Nanobody mutations against a Roseimaritima cyclotransferase

The binder covers a patch of helices and loops on gamma-L-glutamyl-butirosin B gamma-glutamyl cyclotransferase from Roseimaritima. The helices offer mostly nonpolar side chains, while the loops mix nonpolar groups with charges of both signs. Nothing here is measured in a lab: the structures are predicted, and each effect is judged from the computed interface.

Target sequence: MNAEWFFVYGTLKCGQCREMCWPATPLQVQTGFVRGSLIDLVDYPGLLPGEDWVRGEIWQIAAPQVTETLRVLDAIEGYQVAGGSDNLYDRRRVEVYRAMEDRQPTVTAYTYWYVAPHPHSATLVPRSPQRDYLEWPTGETS

Starting nanobody (VHH): DVQLVESGGGLVQPGGSLRLSCAASESISRFRHMAWYRQGPGEQRELVAVIFRSGYINYADSVKGRFTISRDNAKNMVYLLMSNLRPEDTAVYYCNRDEKGPWGQGTQVTVSS

Predicted structure:
């Protein structure tokens, strides 16, 4: 049976407010980077298409726990297969790089792309002067 | 932006029940989640319960089986039904979407005989 990877970049990351919502203990958690853009929706971020690097985490979930993990994360992210314009996020596969200089991705992971309308309070996350990647929360990392 | 107002707190004996209410100034149906937090005397604010747009719910371990979060999208209300209250549940309770604030005044719950 095959484990699956999930790329998370917001509230589900280690140390963030929804970390405890994962239904299973991961086999491992590592840093990862995807190509995209990041919108700050105040309470949580959204991944958008784009040419920047977005830093997040890849969580490896053992095969027996993948179906339940998909169900729970879909519920958290407001995704339904037949949800159409009602979806907050869409679940898709994404190529994840372990380092920004790598020429080849390391894994393919599930992730959640933001697809709902952008509220007026939303702002694009700017590139930090000290970093070549986007990350949420936008302050200094610990 | 969105105004969130907590109410329903009070003084209650151990084993008692209260229902807290959180009124929103605009539709809550488009929010990813709504949550209750609490802050006891000299403590940091902590998450109590979260309800997601899908209806998925997560509780802090300390309140599982005793507290129930719910929402009424038509009334723009979020509720926290607290049962079997204990002295350690004494706190100011807040509802919010953003863990960092801004925070409202909250509603005081005091559990004491």

Numbering runs sequentially along each chain, not by an antibody scheme. At the start, the binder's CDR1 places Arg32 among target Thr11, Tyr44, Glu77 and Leu88, and His33 against target Arg18. In CDR2, Phe52, Ser54, Tyr56 and Asn58 cover the target's helical residues Met20, Cys21, Val72, Ala75 and Ile76. CDR3 meets target Cys17 and Asp43.

The first candidate carries Ser54→Lys and Asp98→Glu, and its predicted binding is weakened relative to the starting design. Binder Ser54 originally hydrogen-bonds to the backbone of target Ala75, while Asp98 lies near the like-charged target Asp43. Lysine may forfeit that bond, and glutamate keeps the negative charge. The variant cannot be placed reliably, and the two effects cannot be separated.

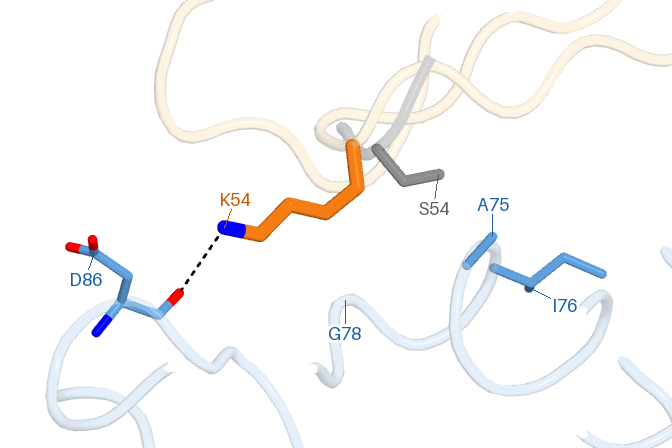
Ser54→Lys near target Ala75, Ile76 and Asp86, with the old side chain gray, the new one orange and target residues blue. In every panel, a dashed line is a polar contact in that particular model; the discussion ignores those that don't recur across predictions.

In this binder, Glu99→Trp reduces predicted binding. The CDR3 glutamate rests against target Cys17. No dependable arrangement emerges for the variant, so a poor fit of the bulky indole is only a plausible explanation. The starting design stays.

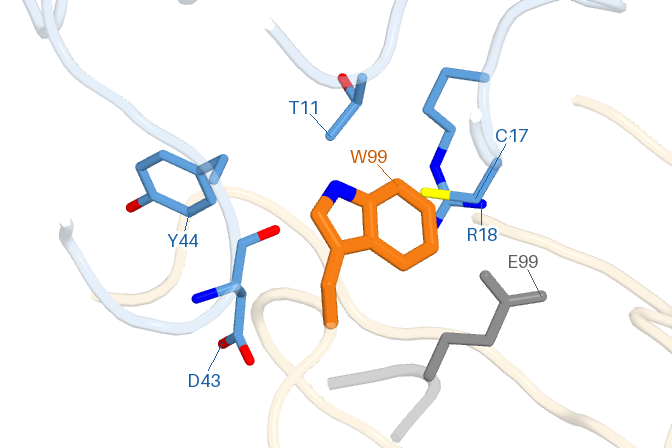
Glu99→Trp laid onto the earlier design's pose, near target Cys17, Arg18 and Asp43.

One would expect the variant with His33→Asp and Lys100→Arg to bind far more tightly than the running best. In CDR1, histidine's hydrogen bond to target Arg18 gives way to an aspartate salt bridge, and Arg18 also gains hydrogen bonds from binder Tyr37 and the backbone of binder Arg97. In CDR3, where lysine has no lasting contact, Arg100 hydrogen-bonds to the backbone of target Val42 and lies against target Trp136. Pairing Arg18 with a negative charge is an attractive explanation, but the mutations arrive together. Both are carried forward.

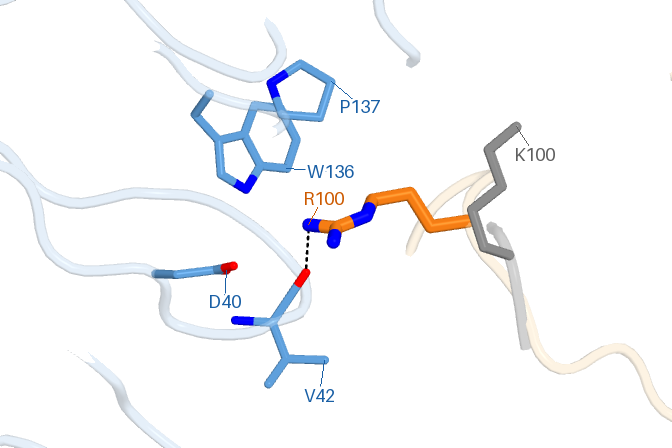
Lys100→Arg near target Val42, Trp136 and Pro137.

Next comes Ala35→Glu with Val50→Trp, and the computed verdict is strongly detrimental. Binder Ala35 only grazes target Arg18, and Val50 sits against it. The new contacts are too uncertain to read, but two larger side chains may crowd the arginine and its partners, even though one brings a complementary charge.

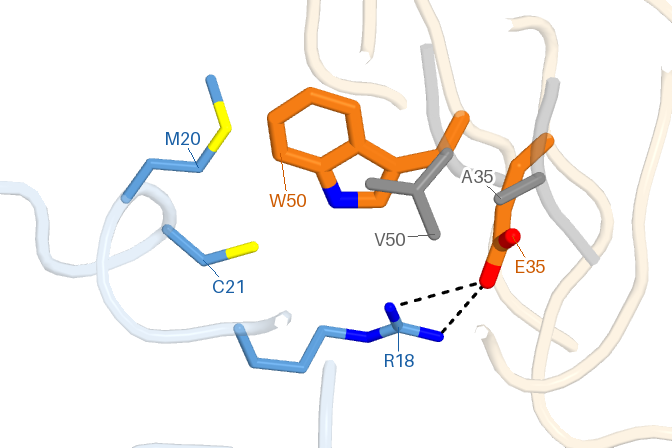
Val50→Trp and Ala35→Glu near target Arg18, Met20 and Cys21.

Where Arg32→Val is made, predicted affinity falls sharply. This CDR1 arginine hydrogen-bonds to target Thr11, forms a salt bridge with Glu77 and leans on Tyr44 and Leu88. The variant finds no convincing placement. A short, uncharged valine presumably loses much more than it gains by removing a positive charge near target Arg18.

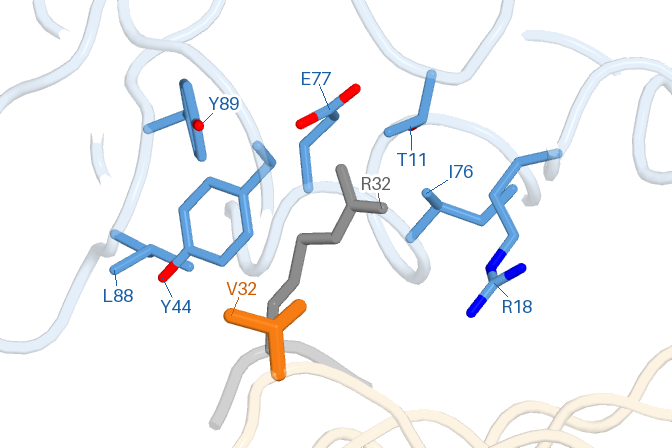
Arg32→Val among target Thr11, Tyr44, Glu77 and Leu88.

For Asn58→Phe, predicted binding is improved relative to the running best. In the running best, this CDR2 asparagine touches target Cys21, whereas phenylalanine covers both Cys21 and Met20. An aromatic ring likely suits these nonpolar, sulfur-containing side chains better than an amide does. Binder framework residue Leu47 loses its contact with Met20 in the exchange. Phe58 is kept.

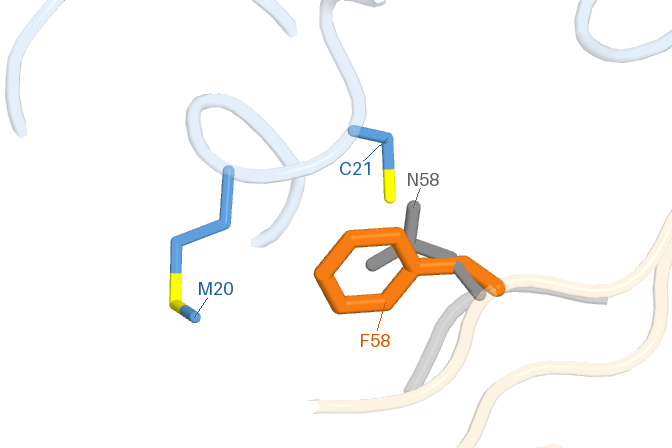
Asn58→Phe beside target Met20 and Cys21.

In this updated binder, Phe52→Met reduces modelled binding. The CDR2 ring spans target Cys21 and Ile76, while methionine reaches only Ile76. New contacts from binder Arg32, Asp33 and Leu47 do not make up the difference. Both residues are hydrophobic, so the breadth and rigidity of the ring probably matter.

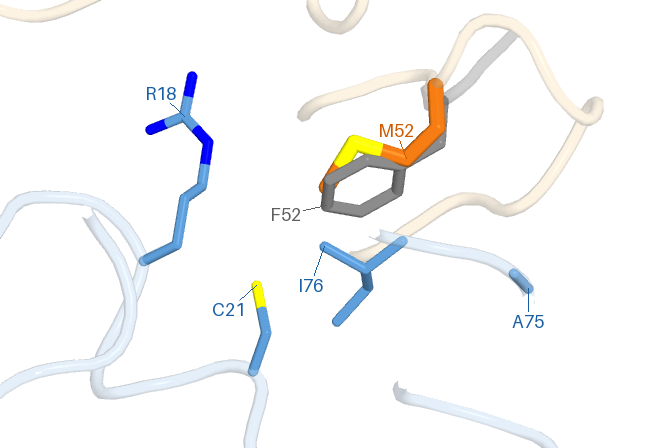
Phe52→Met near target Cys21 and Ile76.

One would expect the Glu99→Leu variant to bind more weakly than the running best. Leucine keeps the contact with target Cys17 and adds one with Arg18, but its surroundings rearrange. Binder Tyr37 and Val50 let go of Arg18, and binder Arg32 trades its hydrogen bond to target Thr11 for one to the Ile76 backbone. The disturbance may cost more than the added packing returns.

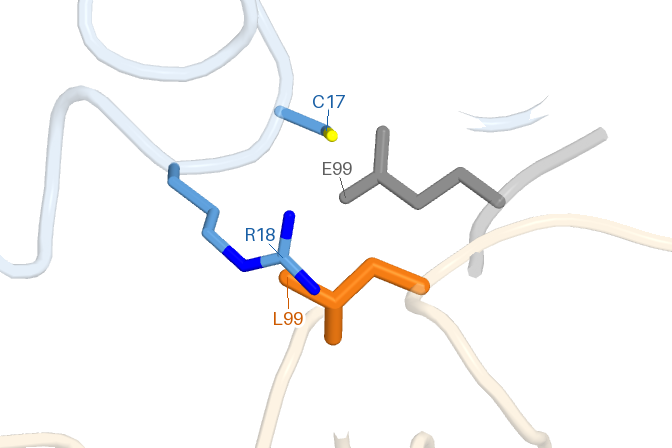
Glu99→Leu near target Cys17 and Arg18, with the old binder laid onto the new pose.

The computed verdict on Tyr56→Gln is detrimental. This CDR2 tyrosine lies across target Val72, Ala75 and Ile76 on one face of a helix, and glutamine retains only Ala75. A slimmer, polar side chain seems a poor cover for this nonpolar surface.

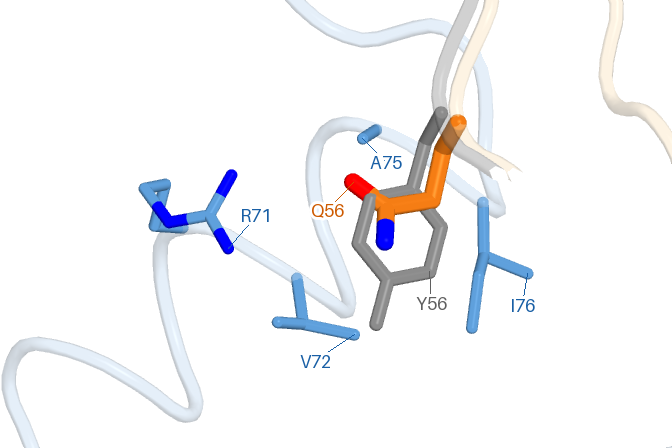
Tyr56→Gln against target Val72, Ala75 and Ile76.

Where Ser54→Trp and Tyr56→Arg are made together, predicted affinity drops steeply. Tryptophan reaches target Gly78, Tyr79, Gln80, Asp86 and Asn87, but serine's hydrogen bond to the Ala75 backbone is gone. Arginine gains a salt bridge with target Glu68 and keeps Val72 and Ala75, but loses Ile76. The new contacts apparently cannot replace the old ones, although this candidate does not divide the cost between its mutations.

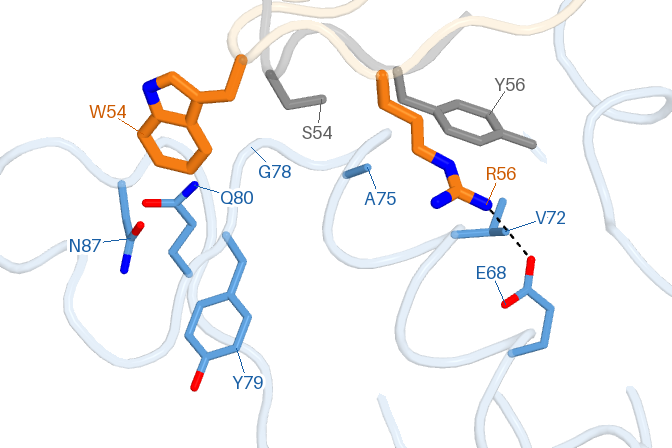
Tyr56→Arg and Ser54→Trp near target Glu68, Val72, Ala75 and Tyr79.

For Arg100→Val, predicted binding is essentially unchanged relative to the running best. The hydrogen bond to the backbone of target Val42 disappears, and valine merely brushes Val42 and Asp43. That bond therefore looks dispensable, which hints that binder Asp33 matters more in the earlier paired gain. The running best keeps Arg100.

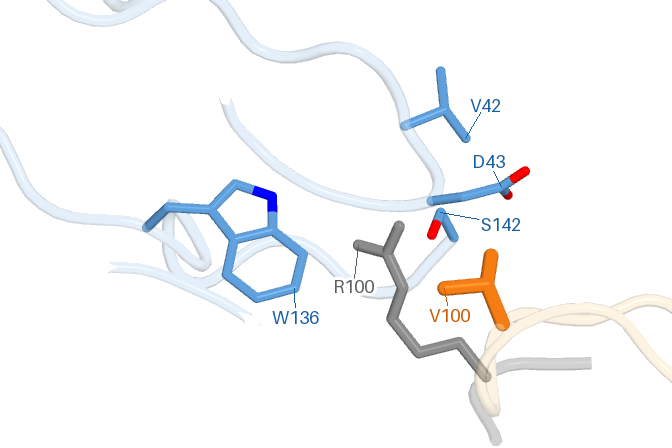
Arg100→Val near target Val42, Asp43 and Trp136.

In this binder, Phe52→Asp with Tyr56→Trp greatly reduces predicted binding. The original rings share target Ile76 and between them cover Cys21, Val72 and Ala75. The variant has no trustworthy bound structure. A carboxylate on this nonpolar patch could be costly, and tryptophan could be too large, but neither is tested alone.

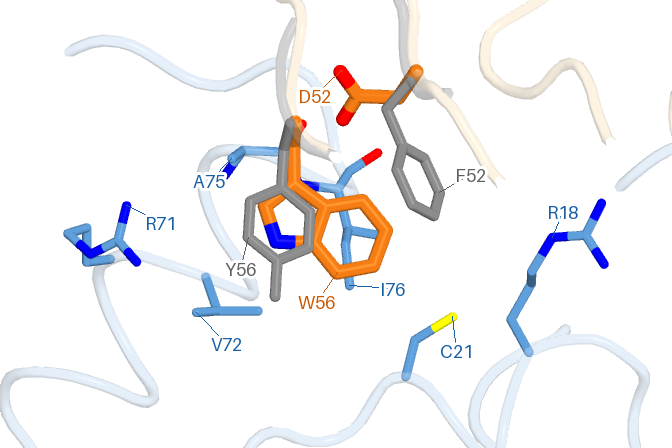
Tyr56→Trp and Phe52→Asp laid onto the earlier design's pose, near target Cys21, Val72, Ala75 and Ile76.

One would expect the candidate with Phe58→Leu and Arg100→Lys to hold the target more weakly than the running best. Leucine touches target Cys21 but misses Met20, and lysine only skims target Val42, Asp43 and Trp136, without the backbone hydrogen bond. Binder Val50 also loses target Arg18, and binder Phe52 loses Cys21. Since position 100 tolerates valine, the missing ring at 58 is the likelier cause, though it is not isolated.

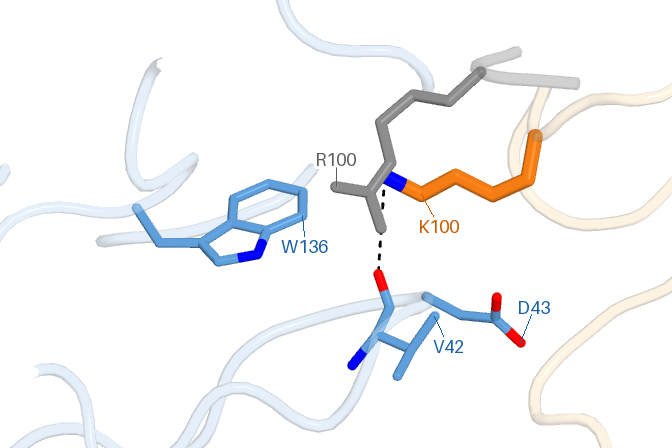
Arg100→Lys near target Val42, Asp43 and Trp136.

The Ser54→Val variant is computed to be detrimental. Valine still rests on target Ala75 but has no hydroxyl to bond with its backbone. This suggests that the hydrogen bond is useful, in keeping with the paired candidates that put lysine or tryptophan here.

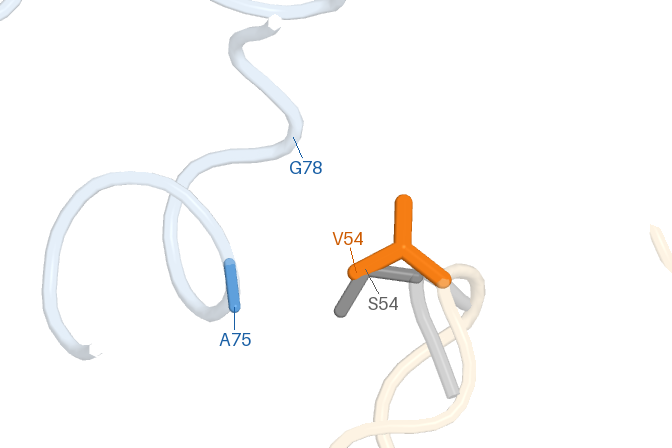
Ser54→Val beside target Ala75 and Gly78.

Where Tyr56→Arg is made alone, modelled affinity falls a long way. Tyrosine covers target Val72, Ala75 and Ile76, while the arginine variant cannot be positioned with any certainty. Arginine is thus unfavorable even with binder Ser54 intact. Together with the glutamine result, this suggests that the helix prefers a ring to a flexible polar chain.

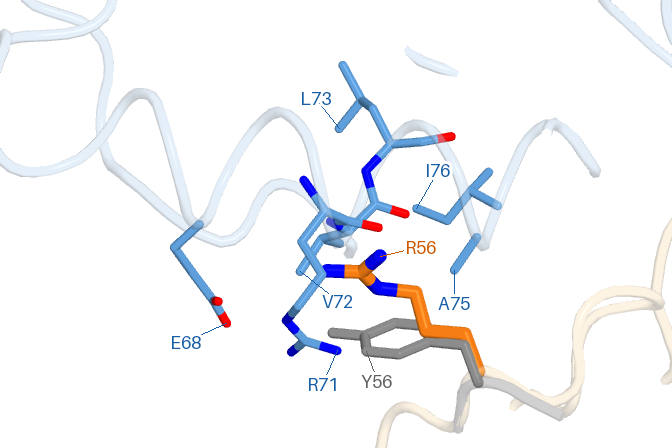
Tyr56→Arg laid onto the earlier design's pose, near target Glu68, Val72, Ala75 and Ile76.

For Met34→Val, predicted binding is improved relative to the running best. Neither side chain at this CDR1 position has a persistent contact with the target, so contacts do not explain the gain. Valine might help set the loop that carries binder Arg32 and Asp33, but that is conjecture. Val34 is kept.

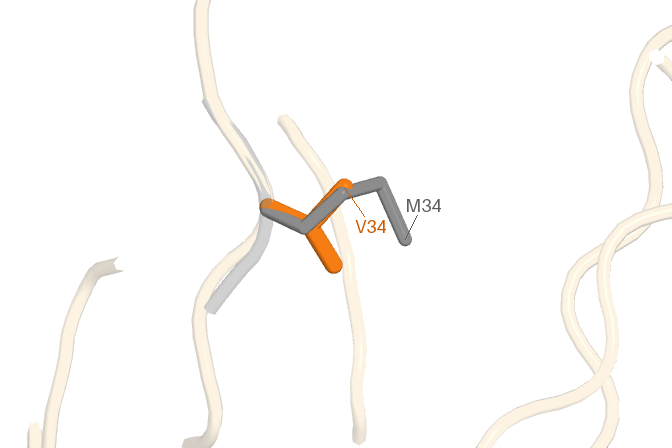
Met34→Val, with no target residue close enough to be drawn.

The best design overall carries His33→Asp, Met34→Val, Asn58→Phe and Lys100→Arg. It is predicted to bind far better than the start, and its interface is modelled with confidence.

Final sequence: DVQLVESGGGLVQPGGSLRLSCAASESISRFRDVAWYRQGPGEQRELVAVIFRSGYIFYADSVKGRFTISRDNAKNMVYLLMSNLRPEDTAVYYCNRDERGPWGQGTQVTVSS

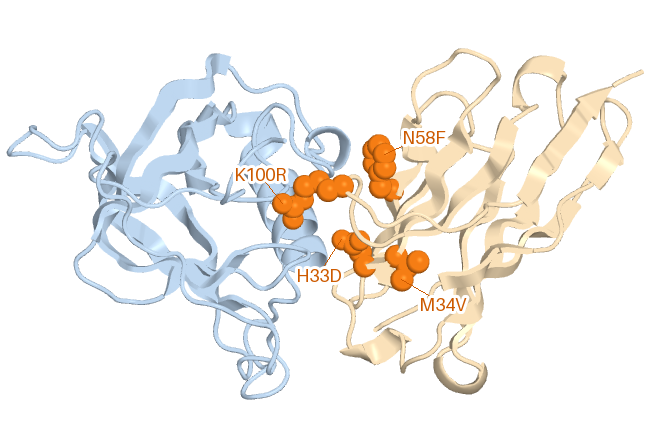
The whole final complex, with the target pale blue, the binder pale orange and side chains that differ from the start as orange spheres.

The predictions favor a binder that surrounds target Arg18 with suitable partners: a carboxylate at binder position 33, hydrogen bonds from Tyr37 and the Arg97 backbone, and compact neighbors at 35 and 50. They also favor arginine at binder position 32, reaching target Thr11, Tyr44 and Leu88. Over the helices they favor the binder's aromatic rings, with Phe52 on target Cys21 and Ile76, Tyr56 on Val72, Ala75 and Ile76, and Phe58 on Met20 and Cys21. A small hydrogen-bond donor at binder position 54 serves the Ala75 backbone.

Elsewhere in the binder, valine is preferred to methionine at 34, glutamate to leucine or tryptophan at 99, and position 100 accepts arginine or valine. Binder Arg53 bonds to the backbone of target Asp86 and binder Arg97 pairs with target Asp43, but neither is varied. The predictions argue against replacing the CDR2 rings with flexible or charged side chains, shortening Arg32, adding bulk around target Arg18, or giving up the Ser54 hydrogen bond for a larger side chain.